Side-chain changes in a nanobody against the Mementomorivirus head-to-tail stopper

The starting design is a 123-residue nanobody that meets the head-to-tail stopper of Mementomorivirus mainly through its CDR3 loop, with support from CDR1, CDR2 and the framework. Every structure and outcome here is a computed prediction, untested by experiment.

Target: MSAWSGTIAVEGRPTDDGRMLMPGRITWPDLPMPLREPDHGEEIGTVQTITREGDLLRATGTWNEAPEEIGLAINILGGESQFATDGAVMVVTGGRIAGVYTSENPAWPEARMDPTEPTT

Starting nanobody: QVQLVESGGGLVQAGGSLRLSCAASGSIYSILFMGWYRQAPGKERELVAAINRDGETGYADSVKGRFTISRDNAKNTVYLQMNSLKPEDTAVYYCNFDPVNEFGEFSIDKHYWGKGTPVTVSS

Folding the sequences together gives this model.
């Protein structure tokens, strides 16, 4: 199995279609949890840590098989939303990560696995 | 899966009105929110109006007071009533929605877009 790290979400910055995660409001369960293909697909690895680093939700884990896509996304359970007055933005004001998965079209350009660095 | 069908666009003179409809079909458990977006030639797609599951609405400043979003939950349909239309409103209008799956979850990267319905407002 191989280690991975990456960004799974970005808080405080709207997506290109006007949705934003309110900073500090997204939560997650006790880890580890599965890393999956989309739509409750096959488990391809694990998510072992999630940390908030500025606006980024950063994660680490392992994978058993090389994923087809390096984009990352989350499923959110119990999502709450409201309309922000200053730009026609739907703000997700709460919710808990229920899944982490690879994505062909992640919501932010940062939401992806980090490149693998060669060893020296 | 889910399909979105926009309708109601067309050519209208400035000051006129149009009513857009977006019907969602397929296997839908529920919808977290629906939005109307527009894209004028050479411009980025922008959110124009949105309505959430609780019926709360929001509008871009450029359309406030002129556009009204509403929904029919029984039909999974959202409407955009556009009054006092201006040439600046000329664009292709798209609907998009955030479905909630059978597990009560939504995915922020999932987007269901139709082909759009063109609106042309002549002066």
């Amino acid at each position: 199995m191989s280690a991975w790290s990456g960004t799974i979400a970005v808080e405080g910055r709207p997506t290109d279609d006007g949705r934003m995660l309110m900073p500090g409001r997204i939560t997650w369960p006790d880890l580890p949890m599965p890393l999956r293909e989309p739509d409750h697909g096959e488990e391809i690895g694990t998510v072992q840590t999630i940390t908030r680093e500025g606006d980024l939700l950063r994660a680490t884990g392992t994978w058993n098989e090389a994923p087809e896509e390096i984009g990352l996304a989350i499923n959110i359970l119990g999502g709450e939303s409201q309309f922000a007055t200053d730009g026609a933005v739907m703000v997700v004001t709460g919710g808990r990560i229920a899944g982490v998965y690879t994505s062909e079209n992640p919501a932010w350009p940062e939401a992806r696995m980090d490149p693998t660095e060669p060893t020296t | 899966q889910v399909q979105l069908v926009e309708s109601g666009g067309g050519l209208v003179q400035a000051g006129g009105s149009l009513r857009l409809s977006c019907a969602a079909s397929g296997s839908i458990y529920s919808i977290l929110f629906m939005g109307w977006y527009r894209q004028a030639p050479g411009k980025e797609r922008e959110l124009v109006a949105a309505i959430n599951r609780d019926g709360e609405t929001g509008y871009a400043d450029s359309v406030k007071g002129r556009f009204t979003i509403s929904r029919d939950n029984a039909k999974n349909t959202v409407y955009l009533q556009m009054n006092s239309l201006k040439p600046e409103d000329t664009a292709v209008y798209y609907c998009n929605f955030d479905p909630v799956n059978e597990f009560g979850e939504f995915s922020i990267d999932k987007h269901y877009w139709g082909k759009g319905t063109p609106v042309t407002v002549s002066s």

Numbering is sequential along each chain, without an antibody scheme. In CDR3, Phe106 lies against target Ile76 and Val92, Ile108 meets target Arg19, Leu21 and Trp108, and Asp98 forms a salt bridge with that same arginine. Elsewhere, binder Phe33, Leu47 and Ala50 cover a patch around target Phe83 and Met90. Each variant is made from the working design, meaning the best so far.

The first variant combines F103M, G104A and S107P in CDR3. Phe103 rests on target His40, Gly104 skims target residues 76 to 78, and Ser107 hydrogen-bonds to target Asn75 and Tyr101. The result is a far poorer predicted binder and is dropped. No reliable pose emerges. Proline removes a hydroxyl and restricts the backbone, which could disturb the loop, but any of the three substitutions may be responsible.

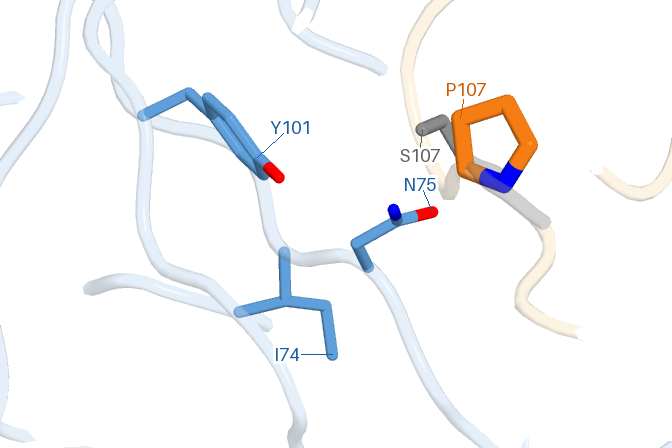
S107P beside target Ile74, Asn75 and Tyr101, with the old side chain gray, the new one orange and target residues blue. Each close-up shows one of several predicted models, with close polar atoms joined by dashes; the discussion ignores those that don't recur across predictions.

Next come L32F in CDR1, R53G in CDR2 and S107R in CDR3. Leu32 grazes target Gly79 and Ser81, Arg53 just reaches target Gly79, and Ser107 has the bonds described above. This is a better predicted binder and becomes the working design. Phe32 settles against target Gly79, Met90 and Val92, while Gly53 makes no lasting contact. Arg107 keeps the bond to target Tyr101 and takes over a salt bridge to target Asp39 from binder Lys110. Both the hydrophobic coverage and the new charge pair may help, though this variant cannot separate them.

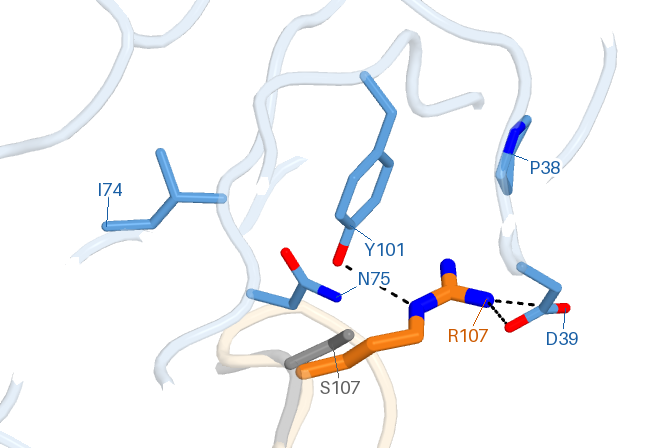
S107R with target Pro38, Asp39, Ile74, Asn75 and Tyr101.

F106R replaces the CDR3 ring lying on target Ile76 and Val92, at a position that also pairs backbones with that isoleucine. Predicted binding is far poorer, so Phe106 stays. Arg106 finds no steady partner, the pose shifts, and binder Phe32 leaves target Met90 and Val92. A charge is probably too costly to bury on this nonpolar surface.

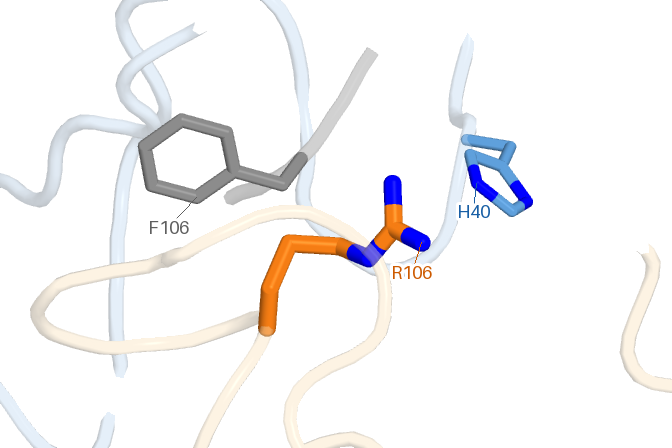
F106R and target His40, with the old binder overlaid on the new pose.

In CDR1, F33M changes a ring that contacts target Arg19, Phe83 and Met90. The variant is a comparable predicted binder and is not adopted. Met33 still reaches target Arg19 and Met90, so a flexible hydrophobic chain seems adequate.

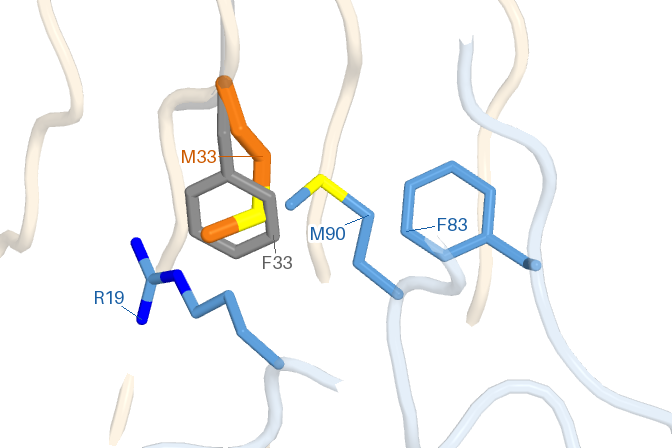
F33M among target Arg19, Phe83 and Met90.

G104D adds a side chain to a CDR3 glycine whose backbone now hydrogen-bonds to that of target Gly78. Predicted binding hardly moves, and glycine is kept. Asp104 leans on target Leu77, and binder Arg107 gains contacts while binder Phe33 and Asn96 lose theirs with target Arg19. The changes may cancel out.

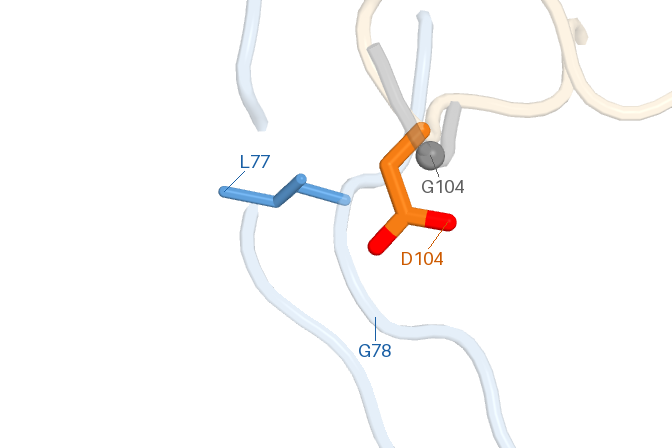
G104D next to target Leu77 and Gly78.

Another CDR3 variant carries D98V, E105R and F106L. Asp98 pairs with target Arg19, Glu105 hydrogen-bonds to target His40 and Asn75, and Phe106 covers target Ile76 and Val92. Together they give a poorer predicted binder, and none is retained. Val98 touches target Arg19 without a salt bridge, Arg105 stays in contact without the glutamate's hydrogen bonds, and Leu106 holds target Ile76 but not Val92. Any of these losses could matter.

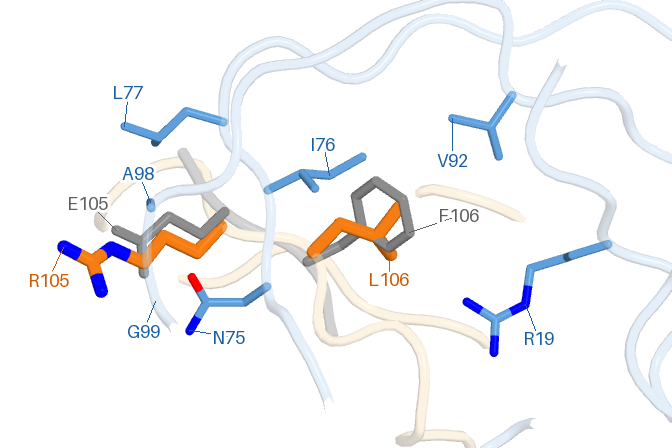
E105R and F106L with target residues including Asn75, Ile76, Leu77, Val92 and Ala98.

A50L enlarges a CDR2 residue that sits against target Phe83. It makes a poorer predicted binder, so alanine remains. Leu50 touches both target Phe83 and Met90, and the contacts alone do not explain the decline.

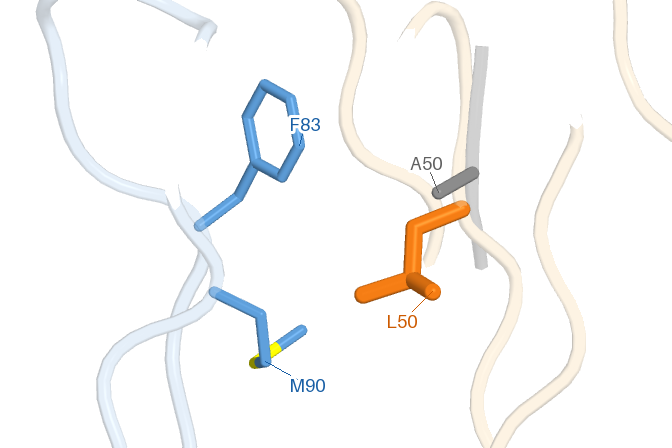
A50L facing target Phe83 and Met90.

F103Y adds a hydroxyl to the CDR3 ring resting on target His40. The predicted binder is no better or poorer, and Phe103 stays. Tyrosine makes the same contact, suggesting that the hydroxyl adds little.

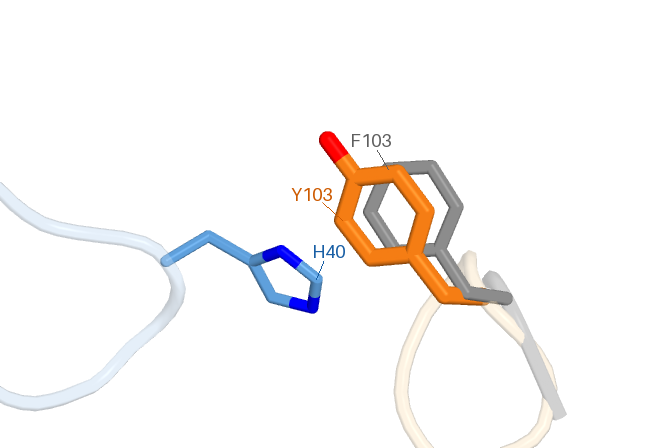
F103Y beside target His40.

With F32V, a small branched side chain replaces the CDR1 ring spanning target Gly79, Met90 and Val92. A poorer predicted binder results, leaving Phe32 in place. Val32 only brushes target Met90, while binder Gly104 loses its backbone bond and binder Phe106 loses target Val92. The ring at 32 may both cover this patch and help seat CDR3.

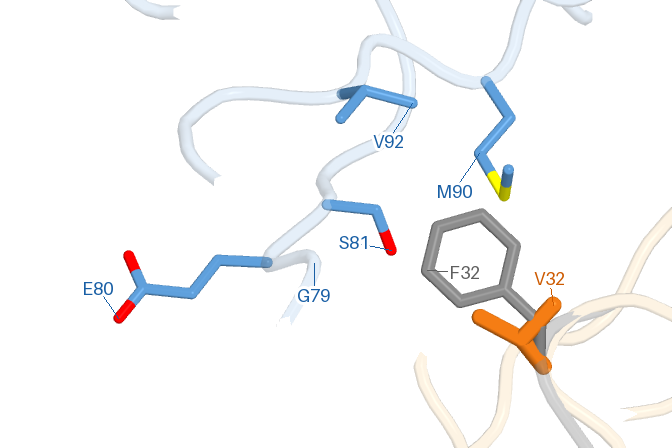
F32V with target Gly79, Glu80, Ser81, Met90 and Val92.

E56N shortens and neutralizes a CDR2 residue lying along target Gln82 and Phe83. Predicted binding is about level, and the working design stands. Asn56 scarcely reaches target Phe83, so the glutamate's contacts appear dispensable.

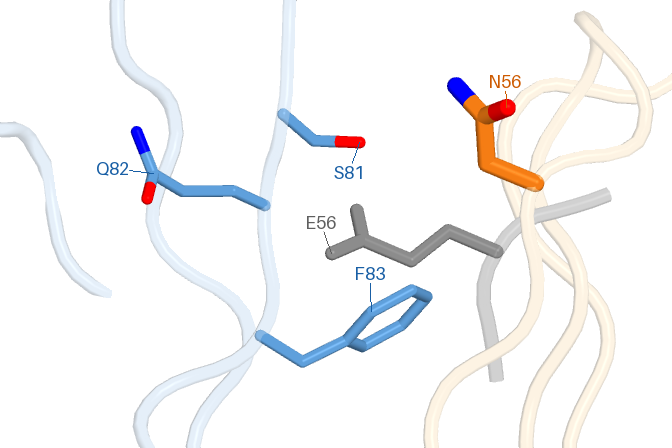
E56N near target Ser81, Gln82 and Phe83.

F106W puts a larger ring at the CDR3 position over target Ile76 and Val92. The variant is a better predicted binder and takes over as the working design. Trp106 preserves those contacts and the backbone bond, and extends to target Arg19. The broad indole probably covers more of the surface, and aromatic faces are good partners for arginine.

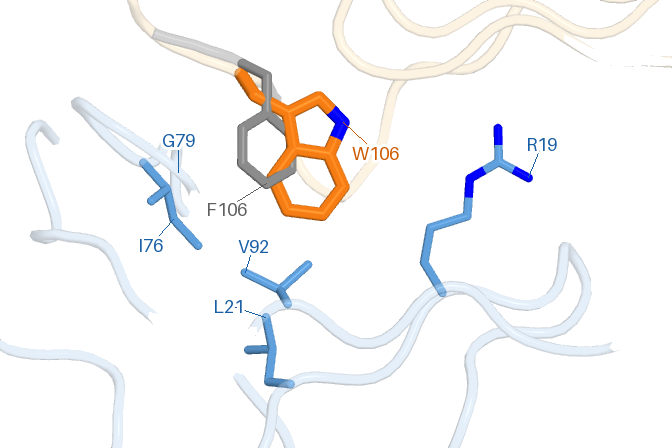
F106W with target Arg19, Leu21, Ile76, Gly79 and Val92.

N101D places a charge on a CDR3 residue in glancing contact with target His40. It yields an essentially equivalent predicted binder and is set aside. Asp101 is just as peripheral, which may explain the tolerance despite some contact changes elsewhere.

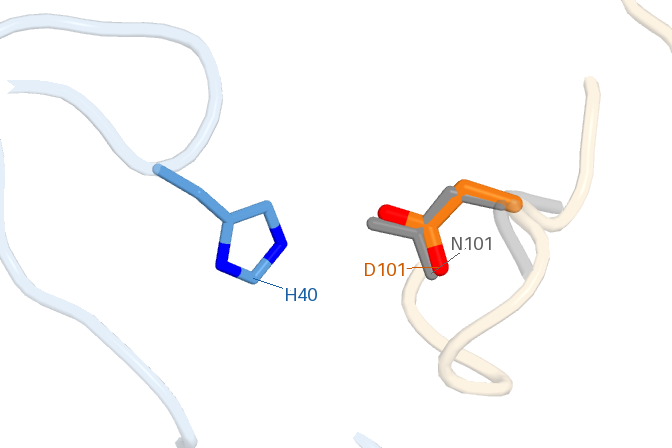
N101D near target His40.

Y59V trims a CDR2 tyrosine that lightly touches target Asp86 and Gly87. This gives a better predicted binder, and Val59 joins the working design. Its own contacts are equally faint, but binder Asp61 now meets target Asp86 and forms a backbone hydrogen bond with it. Removing the ring may let the framework approach this target loop.

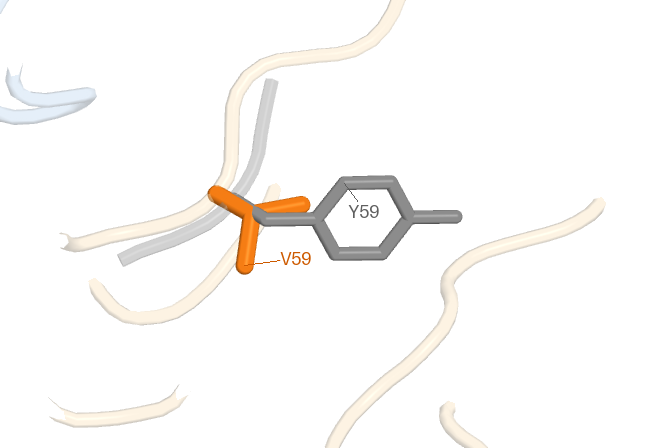
Y59V, with no target residue close enough to draw.

I108M alters a CDR3 residue that now nestles among target Ala73, Ile74, Ala107 and Trp108, pairing backbones with target Ile74. The outcome is a poorer predicted binder, so Ile108 is kept. Met108 retains the backbone bond and target Trp108, but its other side-chain contacts move to target Arg19 and Leu21. Isoleucine's compact, beta-branched shape likely fits better.

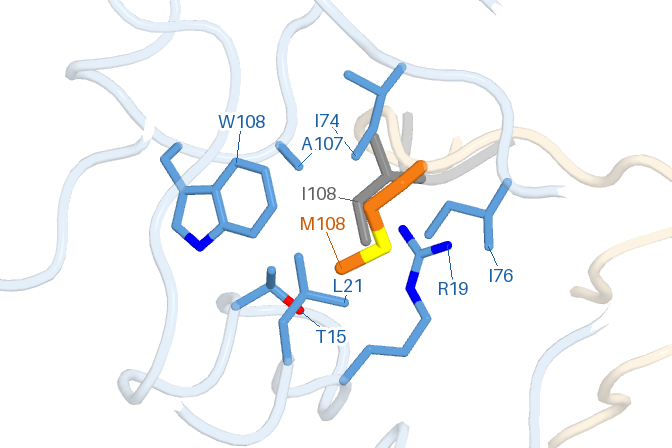
I108M with target residues including Arg19, Leu21, Ile74, Ala107 and Trp108.

F32L, W106I and I108L change CDR1 and CDR3 together. Phe32 covers target Gly79, Met90 and Val92, Trp106 spans target Arg19, Ile76 and Val92, and Ile108 occupies the site just described. The combination is a far poorer predicted binder and is discarded. Leu32 merely grazes target Gly79, Ile106 keeps only its backbone bond, and Leu108 contacts target Leu21, Ile76 and Trp108 without the backbone bond to target Ile74. Binder Phe33 and Asn52 also lose target Phe83. Hydrophobicity without the matching size and shape seems insufficient, though each substitution's share is unknown.

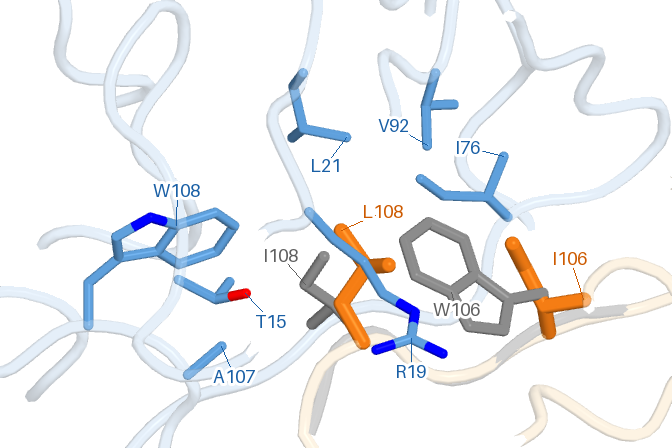
I108L and W106I with target residues including Arg19, Leu21, Ile76, Val92 and Trp108.

The best design overall carries L32F, R53G, Y59V, F106W and S107R. It is a far better predicted binder than the starting nanobody, with a confidently modelled interface.

Final nanobody: QVQLVESGGGLVQAGGSLRLSCAASGSIYSIFFMGWYRQAPGKERELVAAINGDGETGVADSVKGRFTISRDNAKNTVYLQMNSLKPEDTAVYYCNFDPVNEFGEWRIDKHYWGKGTPVTVSS

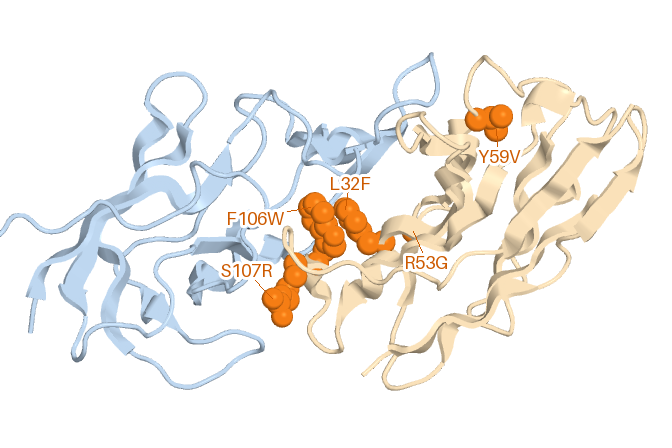
The final complex, with the target pale blue, the binder pale orange and side chains that differ from the start as orange spheres.

The predictions favor a CDR3 whose backbone pairs with target Ile74, Ile76 and Gly78, supported by well-fitted hydrophobic side chains. That means large aromatics at binder positions 32 and 106, with phenylalanine and tryptophan respectively the best tried, and isoleucine at 108. Around them, the favored design pairs binder Asp98 with target Arg19, binder Glu105 with target His40 and Asn75, and binder Arg107 with target Asp39, although none of these is tested alone.

Smaller side chains are preferred at binder positions 50 and 59, while 33, 56, 101, 103 and 104 tolerate the single substitutions tried without benefit. The predictions argue against a positive charge at 106, shrinking the key aromatics, reshaping Ile108 or adding bulk at 50, and, less certainly, against proline at 107.